# Tuning a helical minibinder against a DUF3019 protein

The target was a DUF3019 domain-containing protein from Pseudoalteromonas xiamenensis: MKNILQLLLLTYAAILTNPSLAETTEHTVNLVVSPKQCTALKQGDTCYLDLDVVWNMPSTSDYCLYADQQKLKCWHNVDQGTWQQALTITDNMEIRLTSLHQQTLHTHTIRYAWVHKKNNSKAMRWRMF

The starting design was a 92-residue minibinder: SREFRRMGRRLIRREDRYSREERRLLQEMMEMYELKEEVEREMRREGRRQRRENRRKMRLIREAKEQVRRRLRRLRRRGGSEELMELFRLLQ

The binder's second and third helices lay across target strands carrying Gln37, Cys38, Thr39, Tyr48, Asp50 and Trp114, and loops carrying Leu41, Val115, His116 and Trp126. All structures and binding effects described here were computed, not measured. Each variant was built on, and compared with, the best design so far, called the parent sequence.

## 1. p.Glu63Asp/p.Lys65Met

In helix 3, binder Glu63 hydrogen-bonded to target Gln37 and Thr39, while Lys65 had no steady contact. Introduced together, the mutations produced a predicted gain in binding, and this variant became the parent sequence.

Asp63 gave up Gln37 but both bonded to and packed against Thr39, which binder Gln67 stopped packing against. Met65 made no lasting contact. The shorter acid may suit the threonine hydroxyl, though neither mutation was tested alone.

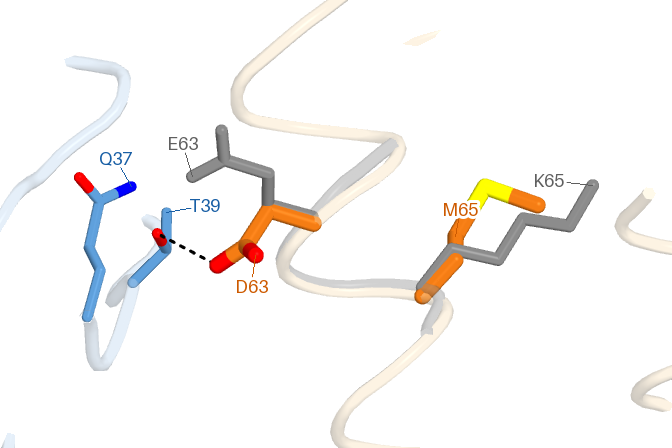
The p.Glu63Asp/p.Lys65Met mutations with target Gln37 and Thr39, showing old side chains in gray, new ones in orange and target residues in blue. Here and below, any dashes link polar atoms that lie close in one sampled model; the discussion ignores those that don't recur across predictions.

## 2. p.Leu60Val

Binder Leu60, in helix 3, rested against target Thr39 and Val115. All told, the variant was predicted to bind much more weakly.

No reliable binding pose emerged. Valine is shorter and less comfortable in a helix, so it probably could not bridge both target residues.

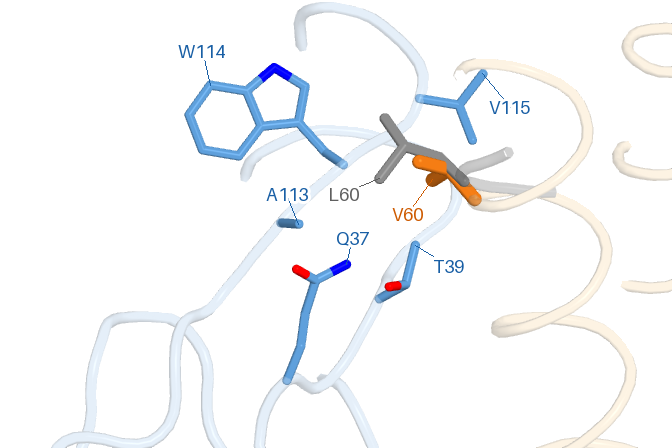
Mutation p.Leu60Val near target Thr39 and Val115.

## 3. p.Arg56Phe/p.Ala64Gly

In helix 3, binder Arg56 grazed target Trp114 and Val115, and Ala64 sat against Thr39. With both mutations in place, the modelled binder fell far short of the parent sequence.

It could not be placed with confidence. Phenylalanine lacks arginine's hydrogen-bond donors, and glycine removes a packing methyl while loosening helices; either could have been responsible.

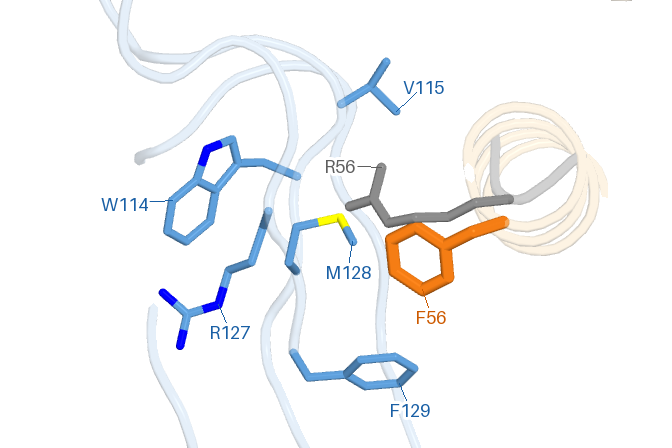
Mutation p.Arg56Phe near target Trp114 and Val115.

## 4. p.Leu35Ile/p.Lys57Leu/p.Ala64Asp

Binder Leu35, in helix 2, touched target His116, while Lys57 and Ala64, in helix 3, met Val115 and Thr39 respectively. The predicted verdict was a large loss.

The pose was uncertain. Burying a charge where alanine had fitted may have been costly, but the three mutations could not be separated.

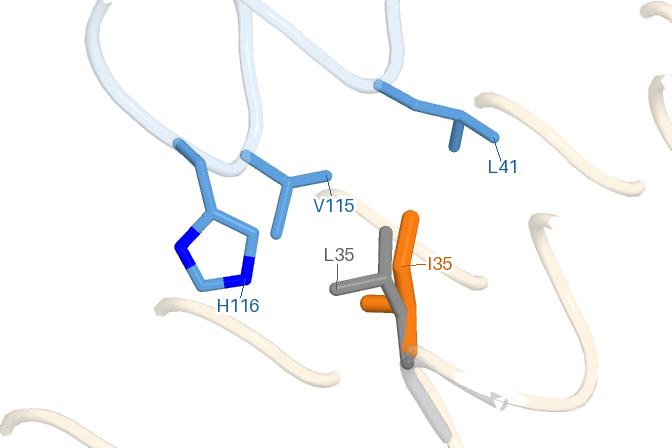
Mutation p.Leu35Ile, laid onto the parent's pose, near target Leu41, Val115 and His116.

## 5. p.Gln67Tyr

Binder Gln67, in helix 3, lay against target Cys38 and hydrogen-bonded to the Thr39 backbone. After the mutation, the modelled interface was far less stable.

No convincing pose was found, perhaps because a rigid ring could not fit so close to the target strand.

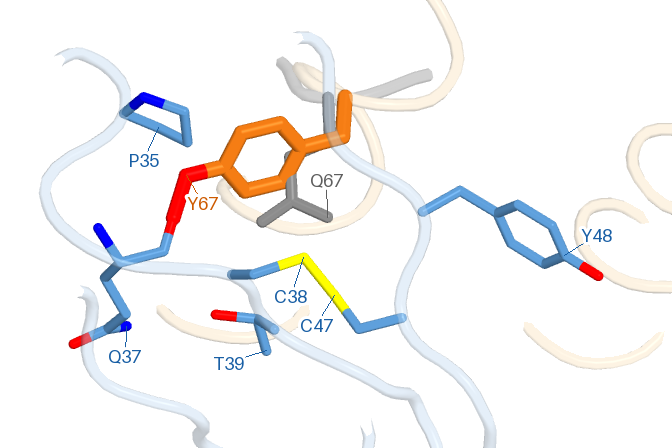
Mutation p.Gln67Tyr near target Cys38, Thr39 and Tyr48.

## 6. p.Arg78Gln

Binder Arg78, at the end of helix 3, had no steady target contact. Introducing glutamine produced a predicted gain, and the variant became the parent sequence.

Gln78 also stayed clear. Elsewhere, binder Lys57 gained packing with target His116 and binder Arg70 bonded to target Ser34, while binder Gln67 lost its backbone bond. Any benefit was presumably indirect, perhaps from less crowding of positive charge along the helix.

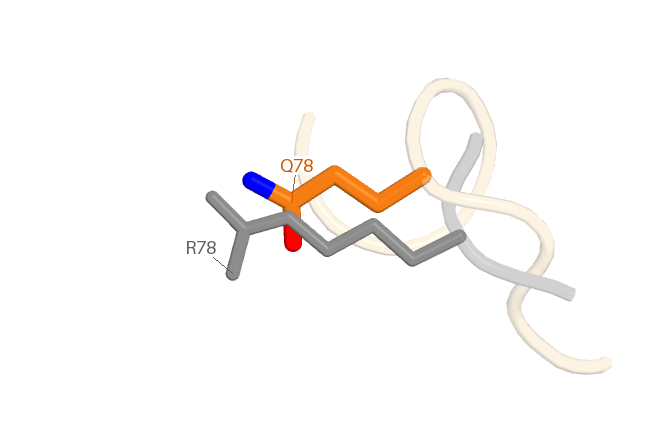
Mutation p.Arg78Gln, with no target residue near enough to draw.

## 7. p.Glu28Gln/p.Glu31Arg/p.Leu35Tyr

In helix 2, binder Glu28 brushed target Leu41 and Tyr48, Glu31 brushed Leu41, and Leu35 packed against Leu41, Val115 and His116. Overall, the variant was expected to bind much more weakly.

Gln28 had no steady contact, Arg31 only skimmed Leu41, and Tyr35 lost Leu41. Binder Asp63 also stopped packing against target Thr39. Tyrosine may have fitted poorly between the loops, although removing two acids could also have mattered.

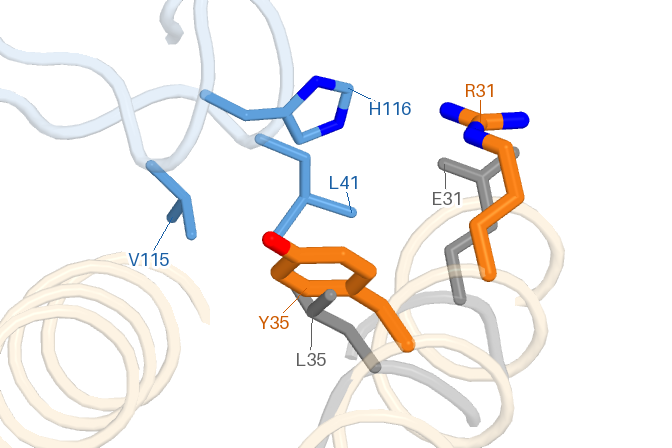
Mutations p.Leu35Tyr and p.Glu31Arg near target Leu41, Val115 and His116.

## 8. p.Glu31Arg/p.Lys57Phe/p.Asp63Pro

Binder Glu31 skimmed target Leu41, Lys57 lay along Val115 and His116, and Asp63 bonded to Thr39. With these mutations in place, the binder was predicted to underperform its parent by far.

Arg31 packed against target Leu41 and Trp126, and Phe57 kept lysine's partners, but Pro63 lost the hydrogen bond. The pose shifted, parting binder Leu35 from Val115 and binder Leu60 from Thr39. A helix-distorting proline was a plausible cause.

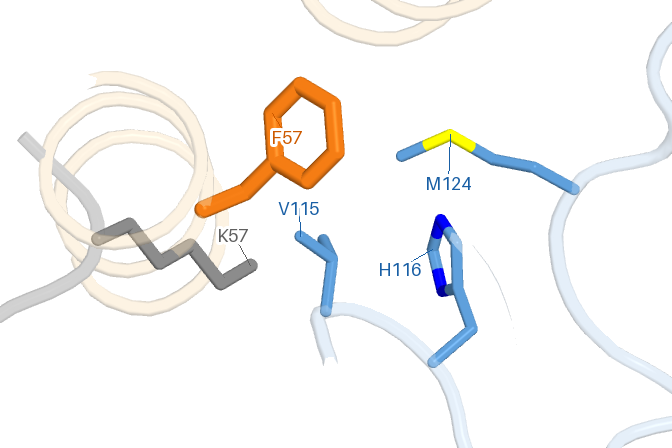
Mutation p.Lys57Phe near target Val115 and His116.

## 9. p.Arg24Leu/p.Arg70Phe/p.Arg74Tyr

Binder Arg24, in helix 2, bonded to and packed against target Tyr48. In helix 3, Arg70 bonded to target Ser34 and Arg74 formed a salt bridge with Asp50. The computed verdict was a heavy loss.

Phe70 reached Tyr48, but Leu24 and Tyr74 made no steady contact. The binder shifted, losing some packing at target Val115 and His116. This polar patch probably needed the arginines' reach and charge.

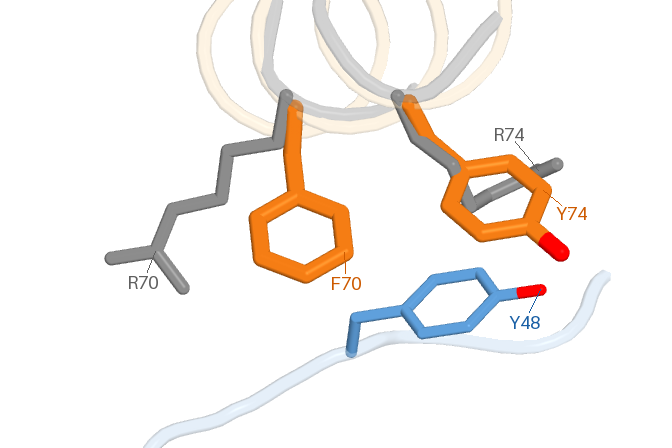
Mutations p.Arg70Phe and p.Arg74Tyr near target Tyr48, with the old binder laid onto the new pose.

## 10. p.Arg14Glu/p.Arg51Ala

Neither binder Arg14, in helix 1, nor Arg51, in helix 3, steadily touched the target. The interface after these mutations was predicted to be less stable.

The replacements made no lasting contact either, so contacts did not explain the result.

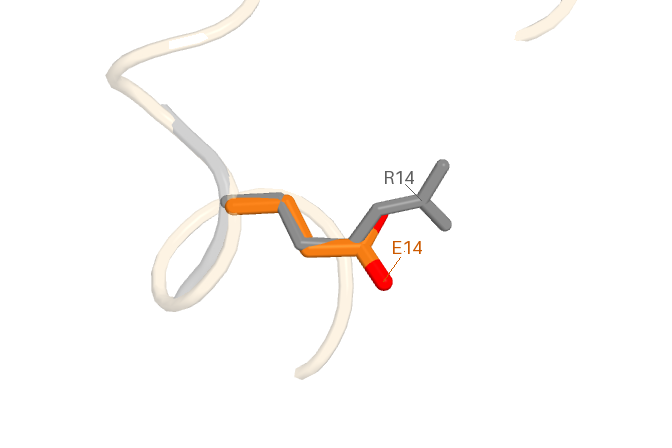
Mutation p.Arg14Glu, with the old binder laid onto the new pose and no target residue in range.

## 11. p.Ala64Gln

Binder Ala64 presented its methyl group to target Thr39. Introduced into the parent sequence, glutamine produced a large predicted loss in binding.

Gln64 added a hydrogen bond to the Thr39 backbone, but the pose moved. Binder Arg24, Met32 and Lys57 lost interactions with target Tyr48, Leu41 and His116, respectively. The longer side chain probably levered the binder out of position.

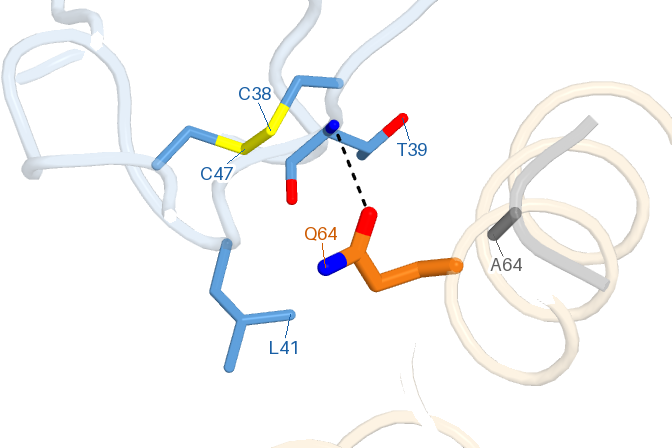
Mutation p.Ala64Gln near target Cys38, Thr39 and Leu41.

## 12. p.Lys57Ile/p.Leu60Thr/p.Asp63Met

Binder Lys57 contacted target Val115 and His116, Leu60 spanned Thr39 and Val115, and Asp63 bonded to Thr39. Altogether, the variant was predicted to bind far more weakly.

No dependable pose emerged. Threonine, like valine earlier, may have been too short at position 60, though the other mutations may have contributed.

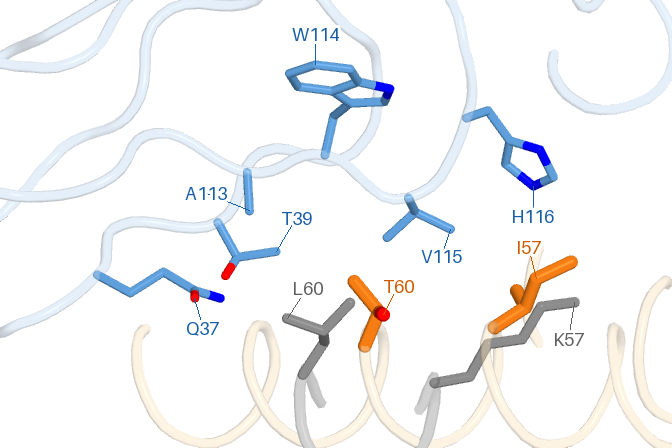
Mutations p.Leu60Thr and p.Lys57Ile near target Thr39, Val115 and His116.

## 13. p.Ile12Leu

Binder Ile12, in helix 1, lay away from the interface. With leucine in place, the modelled binder roughly matched the parent sequence, which was retained.

Leu12 made no steady target contact, so this conservative swap probably had little to disturb.

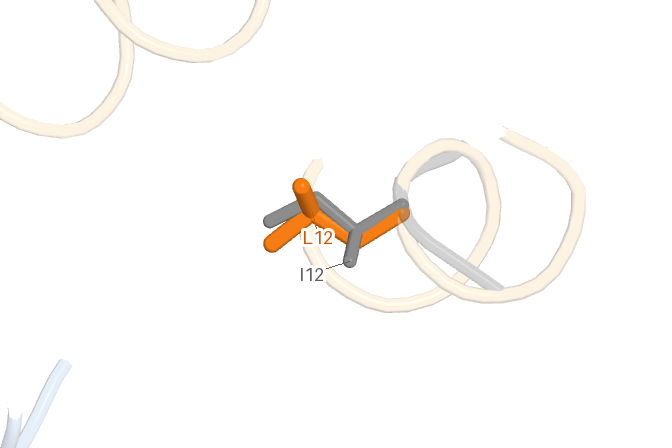
Mutation p.Ile12Leu, with the old binder laid onto the new pose and no target residue nearby.

## 14. p.Arg74Phe

Binder Arg74 packed against target Asp50 and paired with its charge. The predicted verdict on this mutation was a loss.

Phe74 found no steady partner. Binder Arg71 took over the salt bridge but left target Tyr48, and binder Arg24 and Arg70 lost their hydrogen bonds. An uncharged ring seemed a poor match for aspartate.

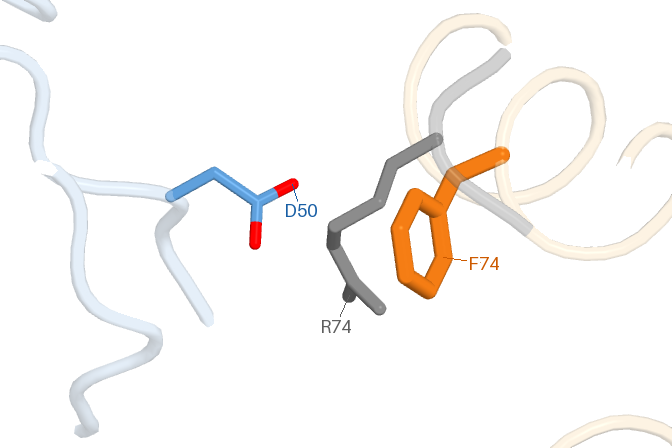
Mutation p.Arg74Phe near target Asp50.

## 15. p.Ile61Lys

Binder Ile61, in helix 3, packed against target Val115. With lysine there, the computed interface was much less stable.

The binder had no reliable pose, probably because a charged group was unwelcome in this hydrophobic contact.

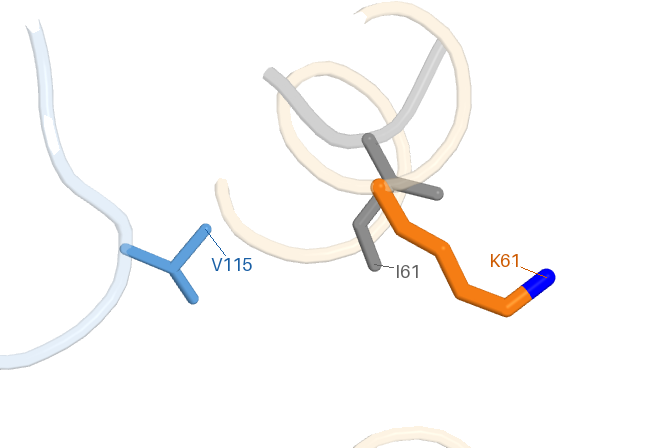
Mutation p.Ile61Lys near target Val115.

## 16. p.Glu31Ile

Binder Glu31 made only glancing contact with target Leu41. Introducing isoleucine produced a predicted loss in binding.

Ile31 packed against target Leu41 and Phe129, while binder Asp63 stopped packing against Thr39. The added hydrophobic contact did not pay off, and the contacts left the reason unclear.

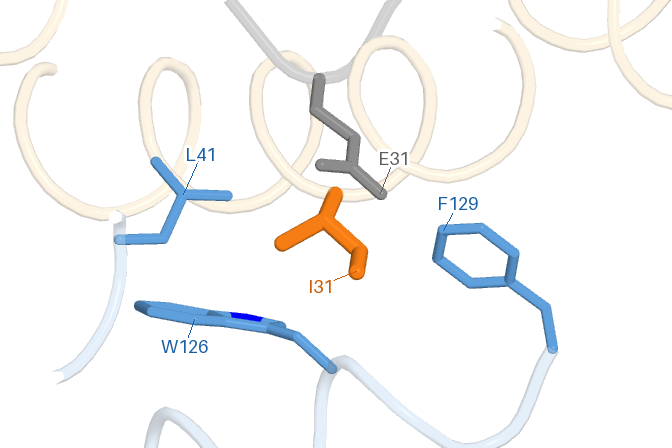
Mutation p.Glu31Ile near target Leu41, Trp126 and Phe129.

## 17. p.Gln50Gly/p.Arg51Ala/p.Ile61Leu

Binder Gln50, in a loop, and Arg51, just beyond it, had no steady target contact; Ile61 met target Val115. All told, the variant was predicted to bind more strongly, and it became the parent sequence.

Leu61 kept the Val115 contact, while Gly50 and Ala51 stayed clear. Glycine may have eased the turn, and leucine favors helices, but no mutation could be credited alone.

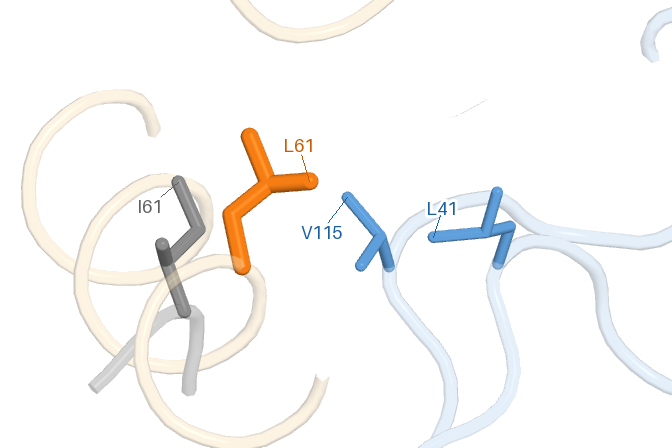
Mutation p.Ile61Leu near target Leu41 and Val115.

## 18. p.Met30Leu

Binder Met30, in helix 2, had no lasting target contact. With leucine in place, predicted binding about matched the parent sequence, which was retained.

Leu30 reached target Phe129, but this terminal residue may have been too mobile to offer much.

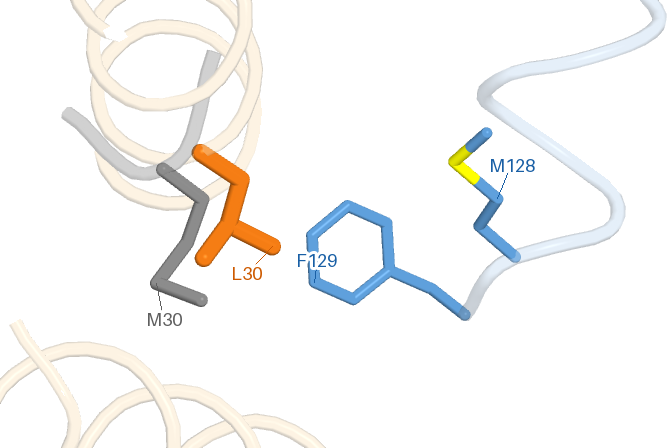
Mutation p.Met30Leu near target Met128 and Phe129.

## What this target wants from a binder

The best design was variant 17, carrying p.Gln50Gly/p.Arg51Ala/p.Ile61Leu/p.Glu63Asp/p.Lys65Met/p.Arg78Gln. It had a confidently modelled interface and was predicted to bind far better than the starting design.

Its sequence was: SREFRRMGRRLIRREDRYSREERRLLQEMMEMYELKEEVEREMRREGRRGARENRRKMRLLRDAMEQVRRRLRRLRRQGGSEELMELFRLLQ

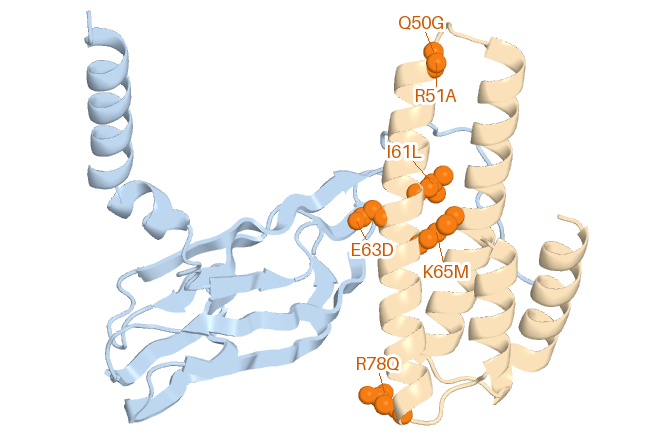
The final complex, with the target in pale blue, the binder in pale orange and side chains that differ from the start as orange spheres.

The predictions favored a hydrophobic center, with binder Met32, Leu35, Leu60, Leu61 and the stem of Lys57 covering target Leu41, Val115 and His116, and binder Arg56 bonding to the Val115 backbone. Around target Cys38 and Thr39, they favored a close fit: a short hydrogen-bond acceptor at binder position 63, alanine at 64 and glutamine at 67. Along the polar edge, they favored binder Arg24 and Arg71 against target Tyr48, Arg70 toward Ser34, and Arg74 paired with Asp50.

They disfavored short branched residues at binder position 60, lysine at 61, bulk at 64 or 67, and aromatic rings at 74. Extra packing against target Phe129 brought no predicted benefit, and new contacts were a poor trade when the existing pose shifted.